The target is a bacterial L-fuculose phosphate aldolase.

Target sequence: MPNREVAEQFRAVGEELARRGLVTTHGGNLSVRTDGGFWITGTGKRLGSLTAADLAFVGDDGTAAGPAPSSDTAIHAAVYRVAGAGAVAHAHPACATAWSLAVDPFVPIDHEGILILGAVPVVPQDEAVAETVAATLLRHRAVLVRGHGAYAAGEDLWQAAHFITALEESARIAWYHRLLQ

Starting binder: MLAEAIRRFSEAIEERMGYDFSKYVEPGDSPEEIRRLARRQYRAVRYRHGDDVDEEMRRIFEALV

Folding the sequences together gives this model.
């Protein structure tokens, strides 16, 4: 079982991402780094109503506890191994994902997105995606996987969620601006 | 000299984490950009290995940053 502070972070952030429509009821996954491993949402768990029982532990030494971990576990593990993140969030921001089909990188046009994110790389969904996401998040706060969604890394899960929500805000503004032309 | 510090840091990362830090350095990276990348990878070492390896790794890291 994760400690109470970690479990509450999962619950609150999962609820917020779901409330903002950034995941489907069963989509997305979140993780938090601890010494010697990380906690990650179990496969098929609903981010909008997470409990401590929904969280799996994945040890750096191959140990495991809790439910079956998210199918994205390899991506989160690669980020922790290379980028030194405290937390990782994966969501499906629709506006940003739509941009990932048309541009590389996605470049925010709004003041906040420029400051928070800068250019957001778009990477292919292929068998190397875990390595590519990890290498990208070493330098960038967020990355888009073409046609799929976004990964963000932060000091804690709230910061990772901040980057996901900022990305979608910038993507929405860019779509509105394009449509008003 | 930054090049020697990068070499020593890369060796320390490879021993502890199994990958080559220098592969993540791009042509044109400023010294401060390289130090920022090193801070991220140093944190990864500490999560994985804890304080048991801190002293030698810390000295190598501090020589780079």
């Amino acid at each position: 079982m994760p400690n109470r502070e970690v479990a509450e972070q999962f619950r609150a952030v999962g609820e917020e991402l779901a409330r903002r429509g950034l995941v489907t009821t069963h989509g997305g996954n979140l993780s938090v780094r601890t010494d010697g491993g990380f906690w990650i949402t179990g496969t098929g768990k609903r981010l909008g109503s997470l409990t401590a029982a929904d969280l799996a532990f994945v040890g750096d030494d191959g140990t495991a506890a809790g439910p079956a971990p998210s199918s994205d576990t390899a991506i989160h593990a690669a980020v922790y191994r290379v980028a030194g993140a405290g937390a990782v969030a994966h969501a499906h921001p629709a506006c940003a994902t739509a941009w990932s089909l048309a541009v590389d990188p996605f470049v925010p046009i709004d003041h906040e997105g420029i400051l928070i994110l800068g250019a957001v790389p778009v990477v292919p969904q292929d068998e190397a995606v875990a390595e590519t996401v990890a290498a990208t998040l070493l330098r960038h706060r967020a990355v888009l996987v073409r046609g799929h969604g976004a990964y963000a890394a932060g000091e804690d899960l709230w910061q990772a969620a901040h980057f996901i929500t900022a990305l979608e805000e910038s993507a929405r503004i860019a779509w509105y601006h394009r449509l008003l032309q | 000299m930054l090049a020697e510090a990068i070499r020593r840091f890369s060796e320390a990362i490879e021993e502890r984490m199994g990958y080559d830090f220098s592969k993540y350095v791009e042509p044109g990276d400023s010294p401060e950009e390289i130090r920022r990348l090193a801070r991220r990878q140093y944190r990864a070492v500490r999560y994985r290995h804890g304080d048991d390896v801190d002293e030698e790794m810390r000295r190598i890291f501090e020589a780079l940053v």

All structures here were computed, and every change in binding reflects how a structure prediction model judged that variant's interface, not a measurement.

The first variant combined Tyr47→Phe, in the binder's second helix, with Val53→Leu, in a loop. Tyr47 had rested against target Arg33 and shared a backbone hydrogen bond with target Gly36, while Val53 had no lasting contact. Predicted binding was stronger, and the pair became the reference. Phe47 kept those interactions and also touched target Thr34, while Leu53 stayed off the target. The hydroxyl at 47 thus seemed dispensable, although neither change can be credited alone.

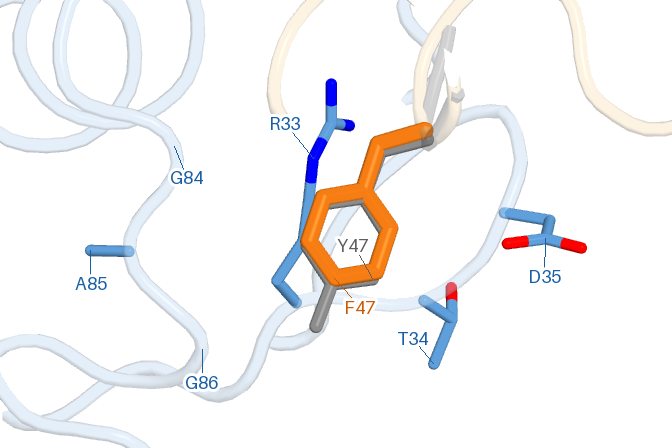
Tyr47→Phe near target Arg33, Thr34 and Asp35, with the old side chain in gray, the new one in orange and target residues in blue. In every panel, a dashed line is a polar contact in that particular model; the text goes by what most predictions agree on, which may be fewer bonds.

Next came His49→Phe, at a second-helix position with no steady hold on the target. This variant was more likely to bind, by the model, and was carried forward. Phe49 made no steady contact either, and binder Phe47 lost its touch on target Thr34. The contacts don't explain the gain, which may have come from within the binder's own fold.

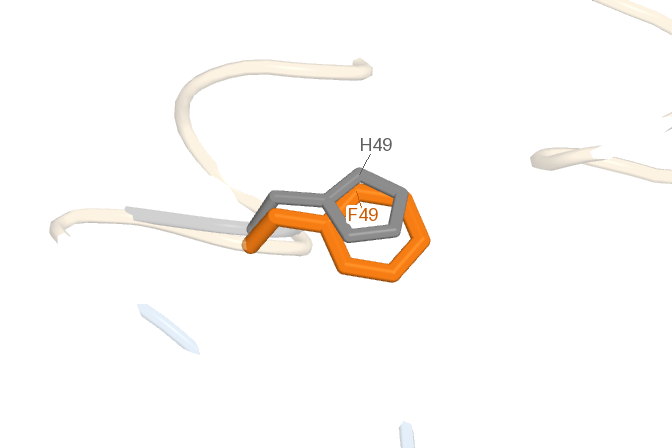
His49→Phe, with no target residue near enough to be drawn.

Tyr19→Met altered a binder loop residue that lay against target Arg81 and Val82 and hydrogen-bonded to the Arg81 backbone. Predicted binding was about the same, so the reference kept tyrosine. Methionine touched both residues without the hydrogen bond, suggesting that covering this patch mattered more than the polar link.

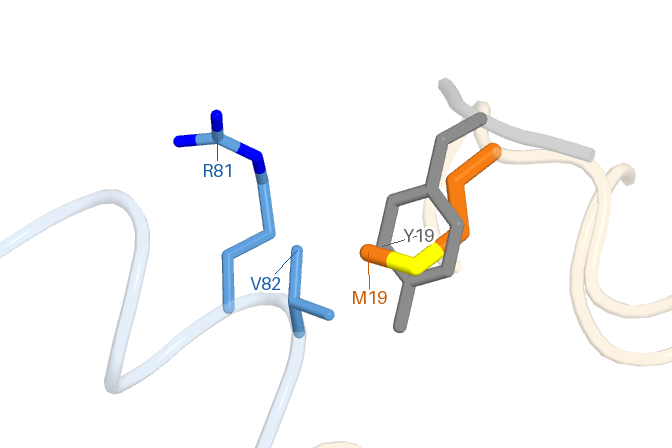
Tyr19→Met beside target Arg81 and Val82.

Leu37→Gln replaced a second-helix side chain nestled against target Leu138 and Arg139. The calculation strongly disfavored it, and leucine stayed. The model could no longer place the binder with confidence. A polar amide was probably a poor partner for a leucine and the hydrocarbon stretch of an arginine.

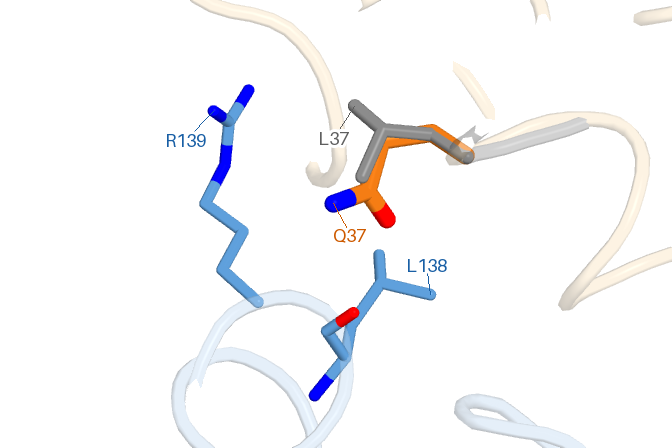
Leu37→Gln, overlaid on the reference pose, with target Leu138 and Arg139.

Arg40→Met and Phe47→Thr were made together in the second helix. Arg40 had touched target Ala83 and Leu138 and hydrogen-bonded to their backbones, and Phe47 had met target Arg33 and Gly36. The variant was predicted to bind far worse and was dropped. No reliable arrangement of the complex emerged. Methionine cannot donate side-chain hydrogen bonds and threonine offers much less surface than a ring, so either or both could have been responsible.

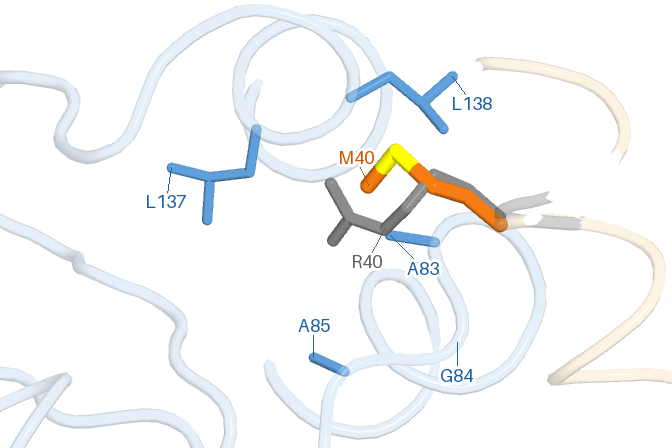
Arg40→Met near target Ala83, Leu137 and Leu138.

Asp29→Ser changed a binder loop residue that formed a salt bridge with target Arg139. Predicted binding was much weaker, so aspartate was retained. The binder's position became uncertain. Serine is shorter and neutral, and the result suggested that this charge pairing was important, although aspartate may also have helped shape the loop.

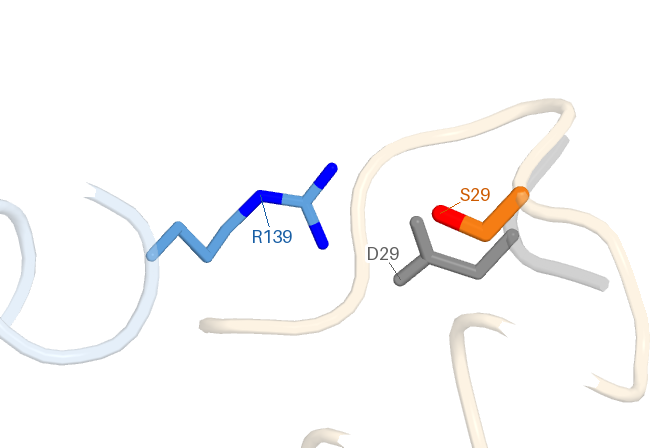
Asp29→Ser with target Arg139.

Arg48→Tyr swapped a second-helix residue lying against target Asp60. The change was expected to hurt binding and was not kept. Tyrosine still reached Asp60. Elsewhere, binder Glu33 gained a salt bridge to target Arg139 and binder Phe47 regained target Thr34, while binder Met17 lost touch with target Arg81. A positive charge plausibly suited the neighboring aspartate better, even without a defined salt bridge.

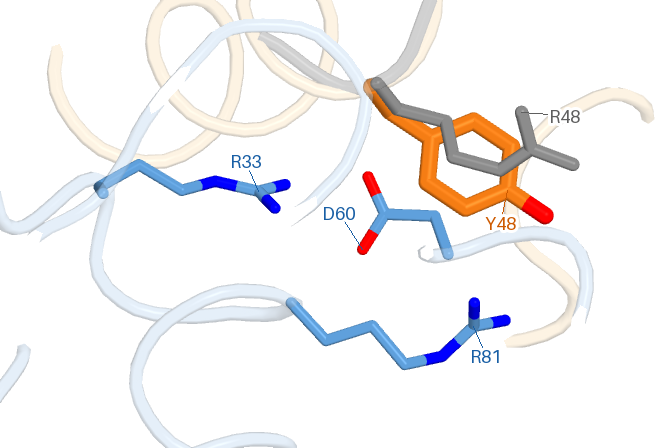
Arg48→Tyr among target Arg33, Asp60 and Arg81.

Another variant paired Tyr24→Trp with Phe47→Glu. Tyr24, in a binder loop, had covered target Val82, Ala135 and Leu138, with a backbone hydrogen bond to target Arg139, while Phe47 leaned on target Arg33. The pair was far less likely to bind, by the model, and was set aside. It gave no trustworthy docked structure. Tryptophan may have been too bulky, or glutamate a poor substitute for a ring despite the arginine nearby, but the effects could not be separated.

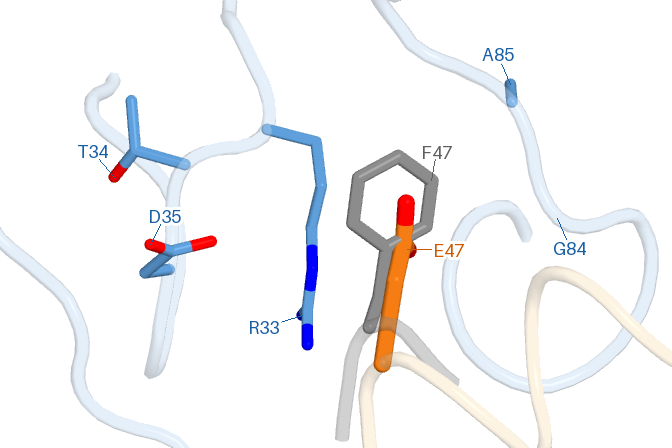
Phe47→Glu near target Arg33, Thr34 and Asp35.

Gln41→Val changed a second-helix residue that only grazed target Val82 and Leu138 in the reference. The calculation favored it, and it became the new reference. Valine settled against Leu138, binder Glu33 picked up the salt bridge to target Arg139, and binder Arg40 gained a backbone-to-backbone hydrogen bond with target Gly84. A compact nonpolar group likely matched this greasy patch better than an amide.

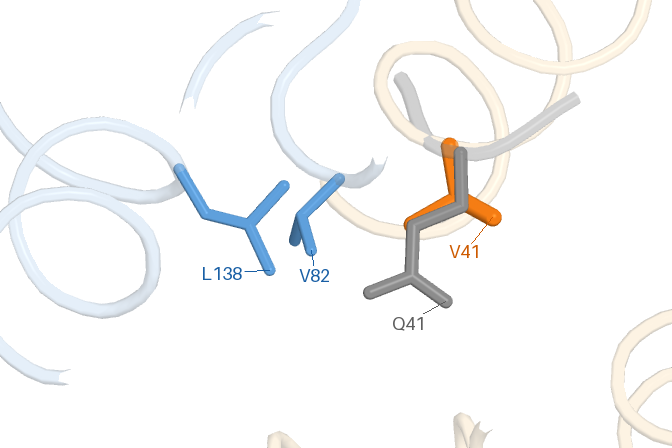
Gln41→Val beside target Val82 and Leu138.

One helical turn along, Ala44→Tyr enlarged a side chain that touched target Val82. The variant was predicted to bind much worse, and alanine remained. The model found no convincing placement for the binder. The helix probably sat too close to the target here to accommodate a ring.

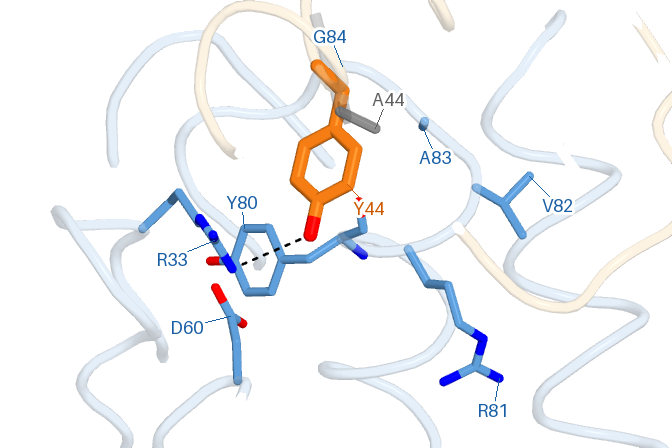
Ala44→Tyr with target Tyr80, Arg81, Val82 and their neighbors.

Tyr24→Ile was then combined with Phe47→Asn, replacing the binder rings that lay on the target's Val82, Ala135 and Leu138 patch and on its Arg33. Predicted binding was far weaker, and neither change was kept. Ile24 held on to Leu138 and the backbone bond to Arg139 but no longer reached Val82 or Ala135. Asn47 made only a backbone hydrogen bond to Arg33. Binder Tyr19 also lost its hydrogen bond to target Arg81, and binder Arg40 those to target Gly84 and Leu137. Smaller side chains seemed to loosen the interface broadly, though the blame could not be assigned to one position.

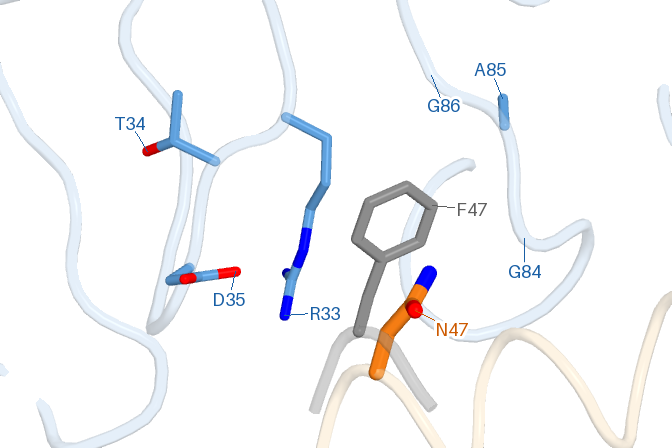
Phe47→Asn near target Arg33, Thr34 and Asp35.

Glu33→Asn removed a second-helix charge that paired with target Arg139. The binding prediction hardly moved, and the reference stood. Asn33 had no steady contact, while binder Phe47 again touched target Thr34. This salt bridge had come and gone between variants and was probably secondary, with binder Glu26 and Asp29 still engaging the same arginine.

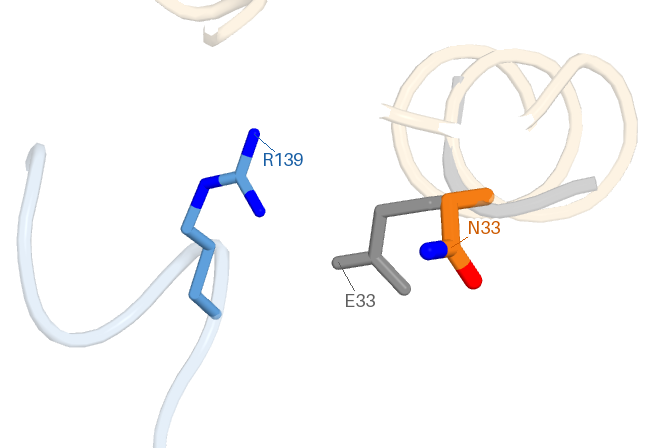
Glu33→Asn with target Arg139.

Arg40→Tyr was tested alone. In this reference, Arg40 touched target Ala83 and Leu138, hydrogen-bonded to the Ala83 and Leu137 backbones, and linked its own backbone to target Gly84. The change was expected to hurt binding severely and was rejected. No dependable complex was obtained. A rigid, neutral ring presumably could not reach those backbone groups as a flexible arginine did.

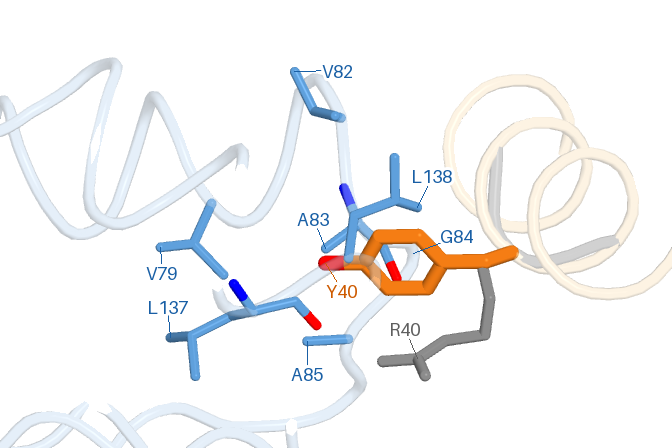
Arg40→Tyr, overlaid on the reference pose, near target Ala83, Gly84, Leu137 and Leu138.

Arg40→Lys replaced the same arginine, with its links to target Ala83, Gly84 and Leu137. Predicted binding was essentially unchanged, and arginine stayed. Lysine lost Ala83 and Gly84 but lay against target Leu138 and hydrogen-bonded to the Leu137 and Leu138 backbones. A long chain with a positive tip appeared to be enough.

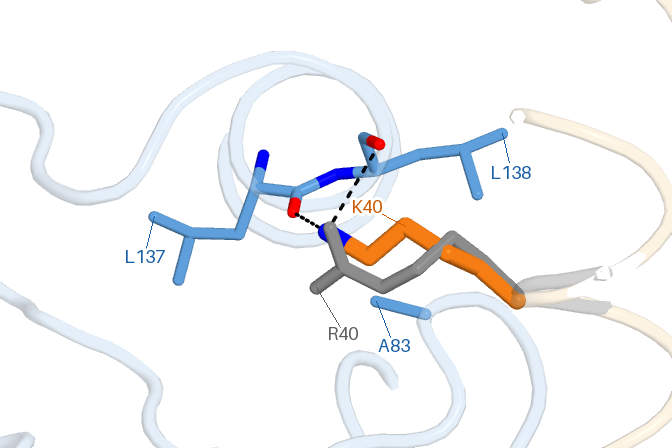
Arg40→Lys beside target Ala83, Leu137 and Leu138.

Arg40→Gln put an amide in place of that arginine and its backbone-binding tip. This variant was less likely to bind, by the model, and was not adopted. Glutamine hydrogen-bonded to the target's Gly84 backbone and touched Leu138, but the bonds to Ala83 and Leu137 were gone. Together with lysine and tyrosine, it suggested that reach and positive charge mattered, probably for meeting backbone carbonyl oxygens.

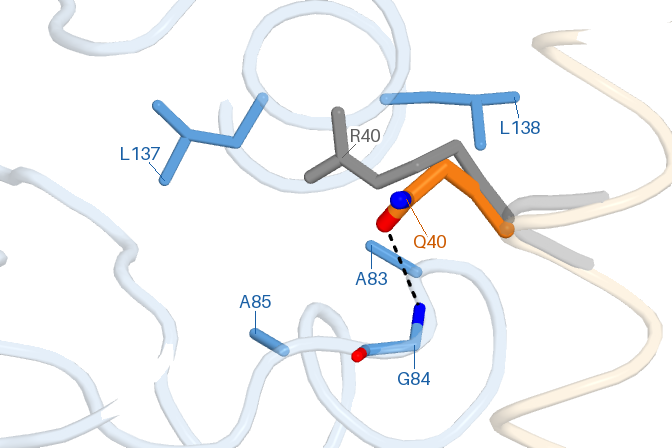
Arg40→Gln near target Ala83, Gly84, Leu137 and Leu138.

The best design overall carried Gln41→Val, Tyr47→Phe, His49→Phe and Val53→Leu. It was predicted to bind far better than the starting binder, with a confidently modelled interface.

Final binder: MLAEAIRRFSEAIEERMGYDFSKYVEPGDSPEEIRRLARRVYRAVRFRFGDDLDEEMRRIFEALV

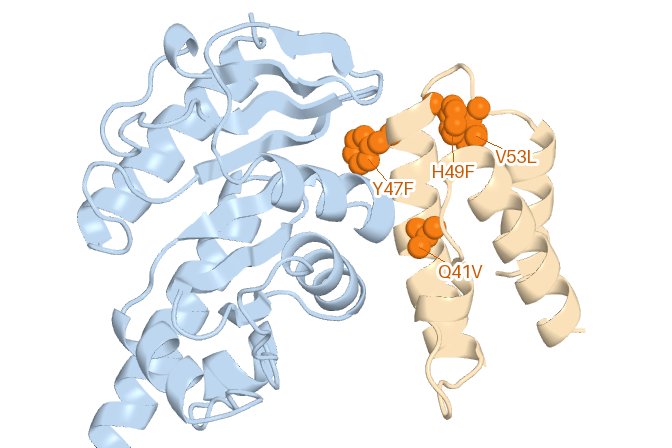
The final complex, with the target in pale blue, the binder in pale orange and the changed side chains as orange spheres.

For this target, the predictions favored nonpolar cover over its Val82 and Leu138, supplied by binder Leu37, Val41 and a small Ala44, with Tyr24 alongside. They favored an acid at binder position 29 facing target Arg139, arginine or lysine at 40 reaching the target's backbone, and arginine at 48 beside target Asp60. The rings at 24 and 47 looked worth keeping, though they were only tested in paired changes, and Phe49 helped without a steady target contact. Positions 19 and 33 each tolerated a substitution. The calculations argued against a polar amide at 37, bulk at 44, and losing the charge at 29, 40 or 48.